The binder covers a stretch of β-strands and short loops on the FhaB protein from Negativicutes. This surface offers backbone groups for hydrogen bonding, along with a hydrophobic patch of phenylalanine and leucine side chains. All structures and binding changes described here are computed predictions, not laboratory measurements.

Target sequence: MRKKDLARKITGWITLGIFAVQPSLTFAAEILPDTSAPIEQQPQVLEAANGVPLVRITEPSAGGVSMNLYDFFNVPERGAILNNSDHLSNTELAGYVQGNPNLMNGTAQIIVNEVTSTNPSELHGFLEVAGDRAGIVIANPNGILADGAGFLNTARVTLTTGRTEMDPA

Starting minibinder, 67 residues: MKKKFPKDELVEIVLELEDGSEIKIKAKGVPNITVDGERYPLEPSEEEGKVIIKVKKPKTITLDYED

Backbone model:
């Protein structure tokens, strides 16, 4: 009776639903890189033709790890794309997207997305890896909410409130 | 041989936490799920499109879609 009791109280008790419409952002920032991080760990965040956020992940390490640091990492209901292709590729969320120029020396085996701010993460749509399949790590010590989340073109997803340790080597 | 889940249908995986909050993830089929190093076996449910798992205070959740 846990969730039923809460739902009945909400129905009779409180009004939630005031949306504030903000420029380019609705109720939370979507995906913004950490501009104070080393440039090699700052992805570029674009939009696909249909408005889906499109992340140019950073150049992978020799071990195949692309480390991406963010101020905000939220996946909107329309989804988001992590671009792991060095050429034009077809995606489920946005059709064809151009290759990611950061990948001239190879594509990632693991894409790490770490939030370095105090902002929590909200996952409300599909997160798709474009191009070569890769593992996804989402790390946010401030908490991760998943409601309507999903993942495409990946064999392993890790969600953690632990910090990832950055190895300078 | 067990039939676990429809292979091409979206399934909603709901992790219920002790504090009443939920983590809801959509997947094709049901991945192998590990929470803080502990594996959670999943069984087909009679409820269409849902699998529910109760977990304590997770710090790390891993979904493995393919072996």
């Amino acid at each position: 009776m846990r969730k039923k009791d809460l739902a009945r109280k909400i129905t009779g008790w409180i009004t939630l639903g005031i949306f504030a419409v903000q420029p380019s952002l609705t109720f939370a920032a979507e995906i913004l890189p950490d501009t104070s991080a080393p440039i090699e760990q700052q992805p570029q965040v674009l939009e696909a033709a249909n408005g889906v956020p499109l992340v140019r992940i950073t150049e992978p390490s020799a071990g195949g790890v692309s480390m991406n640091l963010y101020d905000f990492f939220n996946v909107p209901e329309r989804g988001a794309i992590l671009n792991n292709s060095d050429h034009l590729s077809n995606t489920e969320l946005a059709g064809y997207v151009q290759g990611n120029p950061n990948l001239m020396n190879g594509t990632a085996q693991i894409i790490v997305n770490e939030v370095t701010s105090t902002n929590p993460s909200e996952l409300h749509g599909f997160l798709e890896v474009a191009g070569d399949r890769a593992g996804i790590v989402i790390a946010n010590p401030n908490g991760i909410l998943a409601d309507g989340a999903g993942f495409l073109n990946t064999a392993r997803v890790t969600l953690t409130t632990g910090r990832t340790e950055m190895d300078p080597a | 041989m067990k039939k676990k889940f429809p292979k091409d249908e979206l399934v909603e995986i709901v992790l219920e936490l002790e504090d009443g909050s939920e983590i809801k993830i959509k997947a094709k089929g049901v991945p192998n799920i590990t929470v803080d190093g502990e594996r959670y076996p999943l069984e087909p449910s009679e409820e269409e499109g849902k699998v529910i798992i109760k977990v304590k205070k997770p710090k790390t959740i891993t979904l493995d879609y393919e072996d």

Two binder segments pair with the target backbone. In strand 2, K24 hydrogen-bonds to target A146 and G148, and K26 to target A149. In and around strand 5, K59, I61, L63 and Y65 pair with target T161, L159, V157 and A155, respectively. Each step mutates the parent, meaning the best design so far, and is compared with it.

## Step 1: L63R

Binder L63, in strand 5, shares a backbone hydrogen bond with target V157. With arginine here, predicted affinity is lower, and the parent stays.

The mutant cannot be placed reliably on the target. A likely reason is that a long, charged side chain fits poorly among the nonpolar target residues nearby.

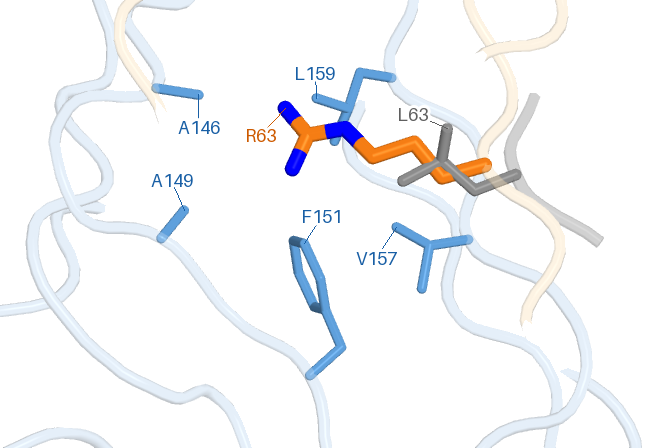
L63R near target F151, V157 and L159, with the old side chain in gray, the new one in orange and target residues in blue. In every panel, a dashed line is a polar contact in that particular model; a bond that most other predictions lack is treated as absent in the text.

## Step 2: K59R

In the loop before strand 5, binder K59 bonds through its backbone to target T160 and T161. Arginine leaves predicted affinity about the same and is not carried forward.

R59 still bonds to both threonines. Contacts made by the backbone probably depend little on which basic side chain is attached.

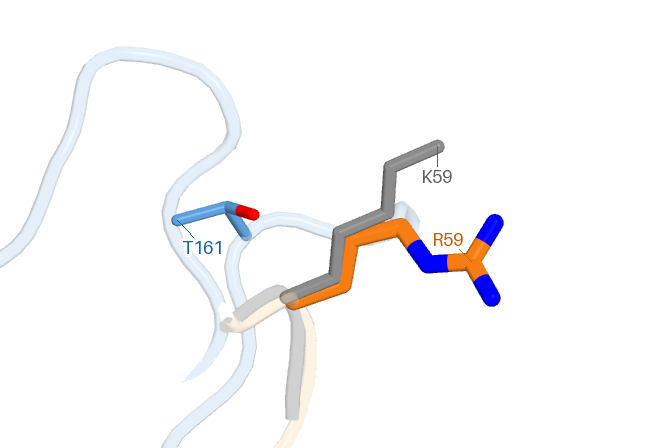
K59R beside target T161.

## Step 3: I61W+D64L

Both positions lie in strand 5, where I61 pairs with the backbone of target L159 and D64 forms a salt bridge with target R156. The double mutant is a far poorer predicted binder and is dropped.

No dependable binding arrangement emerges. Tryptophan may crowd the paired strands, and leucine cannot form the salt bridge, but their effects cannot be separated.

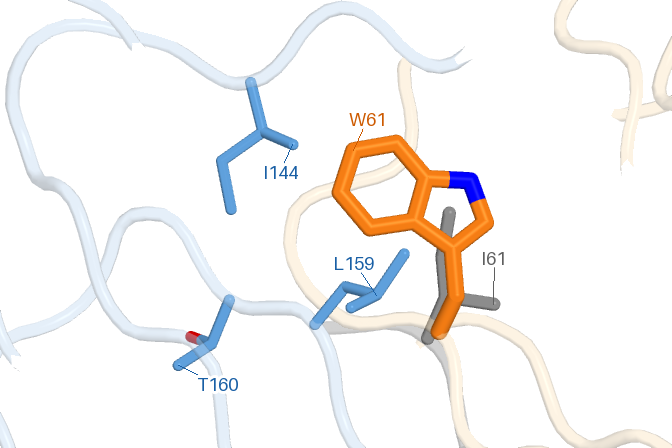
I61W with target I144, L159 and T160.

## Step 4: V11I+K28F

Neither V11 in binder strand 1 nor K28 in strand 2 touches the target consistently. The mutant is predicted to bind more tightly and becomes the parent.

F28 now rests against target F126 and L152, while I11 makes no lasting contact. An aromatic ring on this hydrophobic patch is a plausible source of the gain, although I11 could also contribute through the binder's fold.

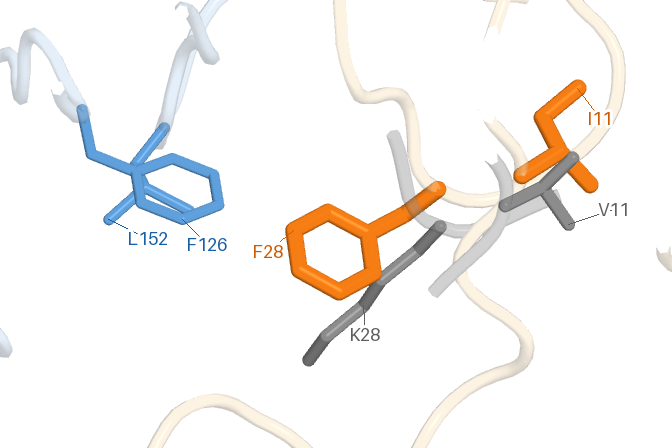
V11I+K28F, shown with target F126 and L152.

## Step 5: T62I

T62 in strand 5 lies against target R156 and hydrogen-bonds to target T158. The predicted effect of isoleucine is roughly neutral, so threonine stays.

I62 loses the hydrogen bond but touches both target residues. Nonpolar contact may make up for the loss, and both side chains are β-branched, a shape that suits strands.

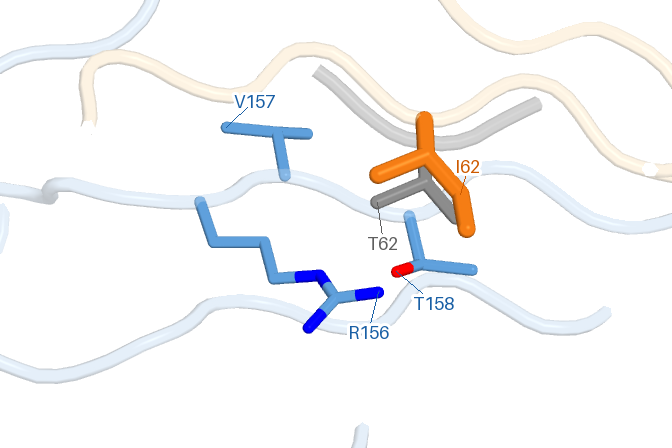
T62I alongside target R156, V157 and T158.

## Step 6: E48P

E48 sits in a binder loop and has no persistent contact with the target. Predicted affinity is higher with proline, and E48P joins the parent.

P48 does not engage the target either, so contacts do not explain the gain. Proline restricts backbone motion and may steady the loop.

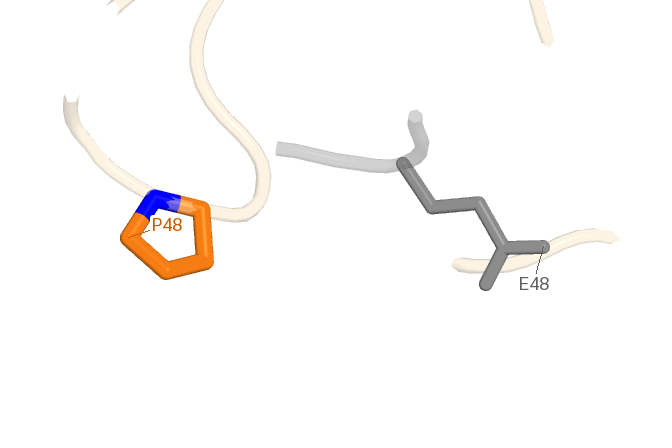
E48P, with the old binder laid onto the new pose and no target residue close enough to draw.

## Step 7: I25R+D64P

I25 in strand 2 leans on target F151, and D64 in strand 5 pairs its charge with target R156. The predicted effect is strongly negative, and neither mutation is kept.

The binder's position becomes uncertain. Arginine brings charge to a hydrophobic contact, while proline removes the salt bridge and tends to break strands. Either could be responsible.

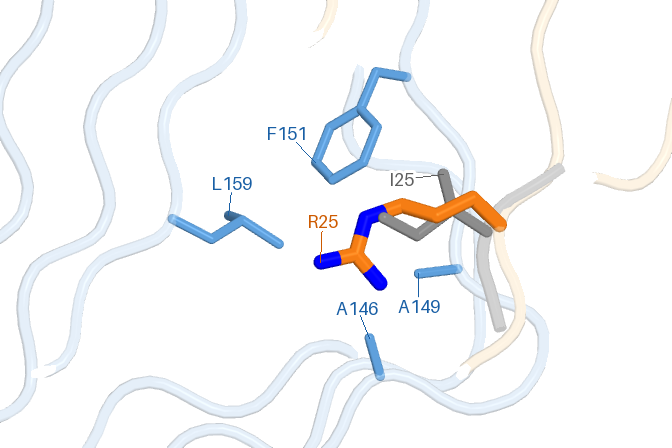
I25R near target A146, A149, F151 and L159.

## Step 8: I25S+Y65W

Binder I25 contacts target F151, while loop residue Y65 touches target A155 and bonds to its backbone. This pair of mutations is predicted to make binding much weaker, so the parent stands.

The binder shifts on the target. S25 touches A149 instead of F151, and W65 keeps its A155 contacts and adds V157. Both steps that replace I25 fare badly, which suggests that its hydrophobic contact matters, though neither isolates it.

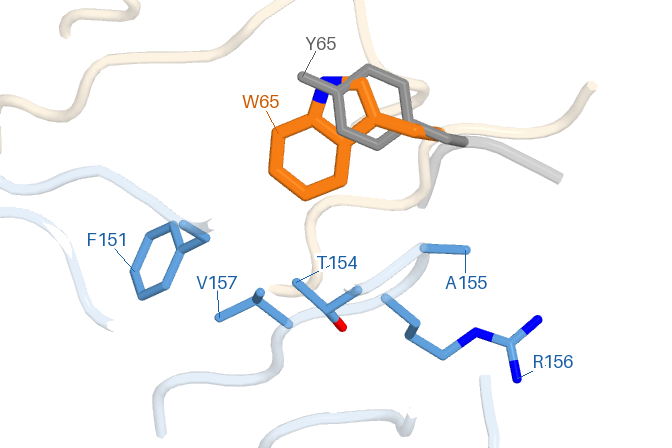
Y65W with target F151, A155 and V157.

## Step 9: V30S

V30, in the loop after strand 2, makes no regular contact with the target. The serine mutant is a far better predicted binder and takes over as parent.

S30 also stays clear of the target, but binder L10 now meets target F126 as F28 eases away from it. A small polar residue may let the loop settle differently, although these contacts do not readily explain so large a gain.

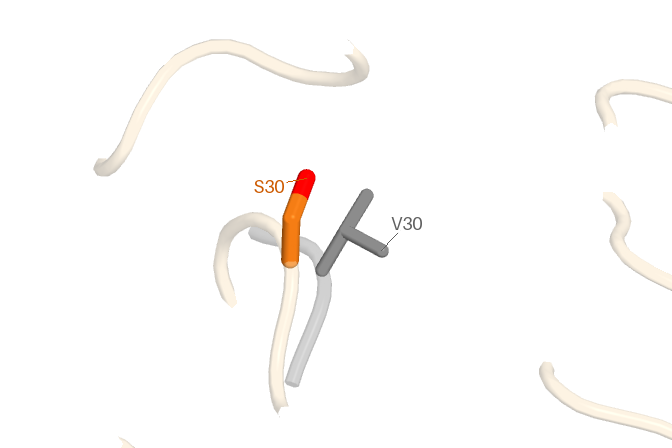
V30S, with no target residue near enough to show.

## Step 10: F28D+K59R

In the parent, F28 only grazes target F126 and L152, and the K59 backbone bonds to target T160 and T161. Together the mutations lower predicted affinity and are set aside.

D28 has no stable target contact, R59 keeps the backbone bonds, and binder F5 reaches target F126. Since K59R alone is neutral in an earlier parent, the likelier cause is aspartate's charge replacing a ring beside the hydrophobic patch.

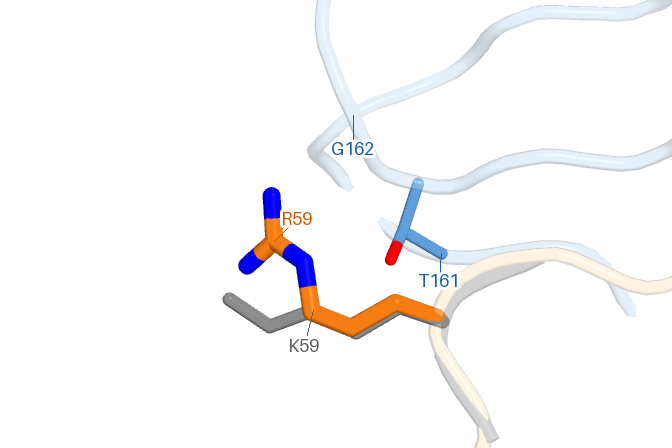
K59R next to target T161 and G162.

## Step 11: E22I

E22 in strand 2 brushes target A146. With isoleucine, the design is predicted to bind far more weakly, and glutamate is retained.

I22 makes the same faint contact, which leaves the loss unexplained. Glutamate might support the binder's fold or contribute longer-range electrostatic attraction.

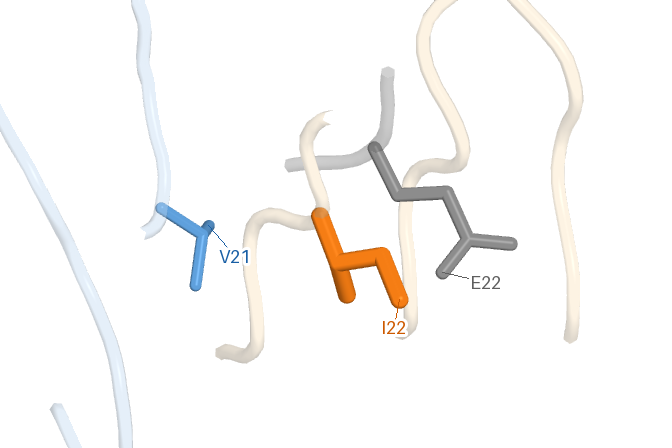
E22I, shown with target V21.

## Step 12: V55T

V55 belongs to binder strand 4 and has no sustained target contact. The predicted effect of threonine is negative, so valine remains.

T55 is likewise off the interface, yet contacts change elsewhere. Binder K24 and K26 gain hydrogen bonds to target G148, and K26 lies against A149, but L10 leaves target F126 and T62 loses its bond to T158. The added hydroxyl may disturb the binder's internal packing.

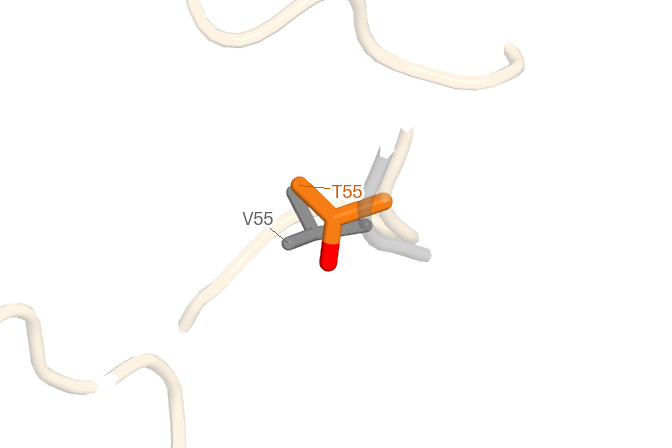
V55T, with no target residue within drawing range.

## Step 13: F28N

Binder F28 lightly touches target F126 and L152. Asparagine gives a much lower predicted affinity and is not adopted.

N28 retains only a marginal contact with L152. This single mutation suggests that the ring matters more than its light contacts imply, perhaps by shielding the hydrophobic patch or by supporting strand 2.

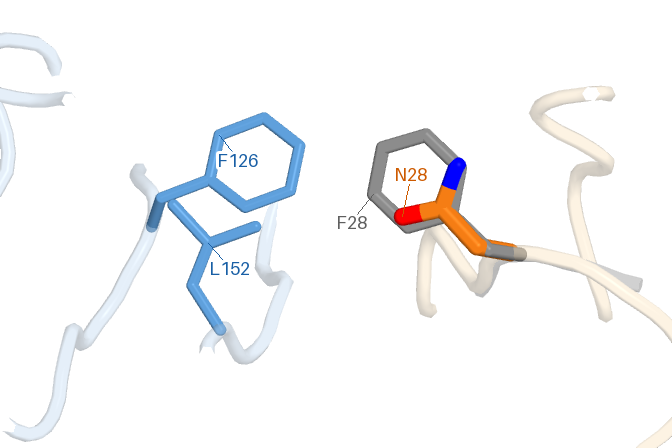
F28N beside target F126 and L152.

## Step 14: I23V+K24R

In strand 2, I23 skims target A146, while K24 bonds to the A146 backbone and rests on target D147. The mutant is a poorer predicted binder, leaving the parent unchanged.

V23 and R24 keep those contacts, and R24 adds a backbone bond to target G148. Binder K26 gains contacts with G148 and A149, F28 replaces L10 on target F126, and the bond from T62 to target T158 disappears. The losses may outweigh the gains, but neither mutation can be singled out.

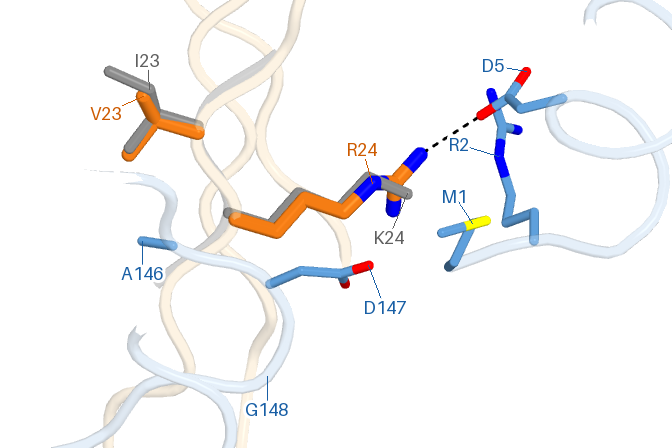
I23V+K24R with target residues including A146, D147 and G148.

## Step 15: T62Y

Binder T62 touches target R156 and shares a hydrogen bond with T158. The tyrosine variant is predicted to bind more weakly and is discarded.

Y62 keeps only the R156 contact. Elsewhere, K24 bonds to target G148, L63 meets target F151, and F28 takes the place of L10 on F126. Isoleucine loses the same hydrogen bond without penalty in step 5, so tyrosine's bulk or lack of β-branching is the more probable cause.

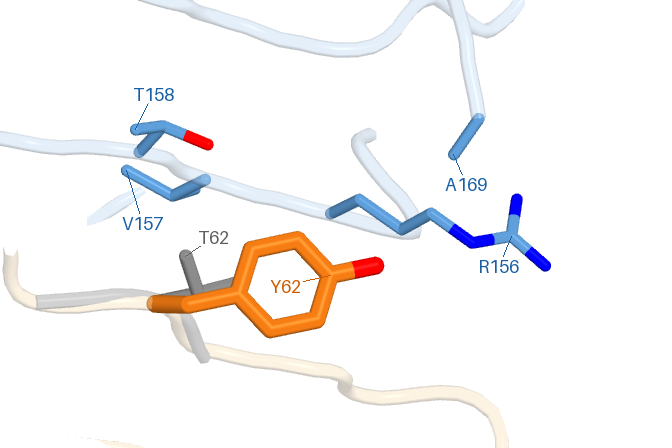
T62Y near target R156, V157 and T158.

## Step 16: F28M

Binder F28 sits at the fringe of target F126 and L152. Predicted affinity is lower with methionine, so phenylalanine stays.

M28 finds no consistent contact, L10 leaves target F126, and binder E12 comes close to the like charge of target D147. Hydrophobicity alone seems insufficient here, and a rigid, flat ring may fit better.

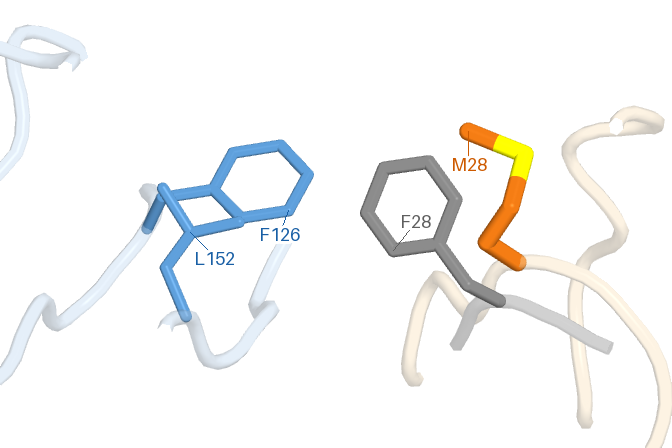
F28M with target F126 and L152.

## What the predictions favor

The best design is the parent from step 9, carrying V11I+K28F+V30S+E48P. It is predicted to bind far more tightly than the starting design, and its interface is modelled with confidence.

Final sequence: MKKKFPKDELIEIVLELEDGSEIKIKAFGSPNITVDGERYPLEPSEEPGKVIIKVKKPKTITLDYED

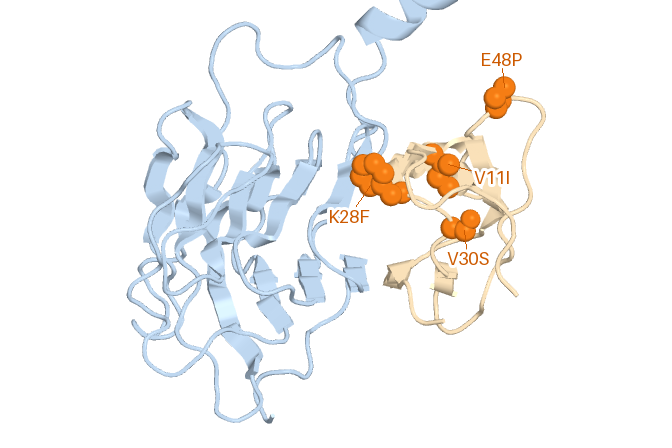
The final complex, with the target in pale blue, the binder in pale orange and side chains that differ from the start as orange spheres.

The predictions favor a binder that pairs with the target backbone along two segments: K24 and K26 with target A146 and A149, and K59, I61, L63 and Y65 with the stretch from target A155 to T161. Position 59 accepts lysine or arginine, and position 62 suits a β-branched residue, threonine or isoleucine. Aliphatic residues look safest at 25, which contacts target F151, and at 61 and 63, though only 63 is tested alone. Acidic residues flank target R156, with E66 forming the salt bridge and D64 lying against it.

Near target F126 and L152, phenylalanine is the preferred residue tried at binder position 28, while L10 and K26 provide the steadier contacts with F126. Positions with little or no target contact also count: the predictions favor serine at 30, proline at 48, glutamate at 22 and valine at 55.

They disfavor arginine at 63, tyrosine at 62 and loss of the ring at 28. On the weaker evidence of paired mutations, they also argue against polar residues at 25, tryptophan at 61 and replacing D64, as well as the conservative I23V+K24R pair.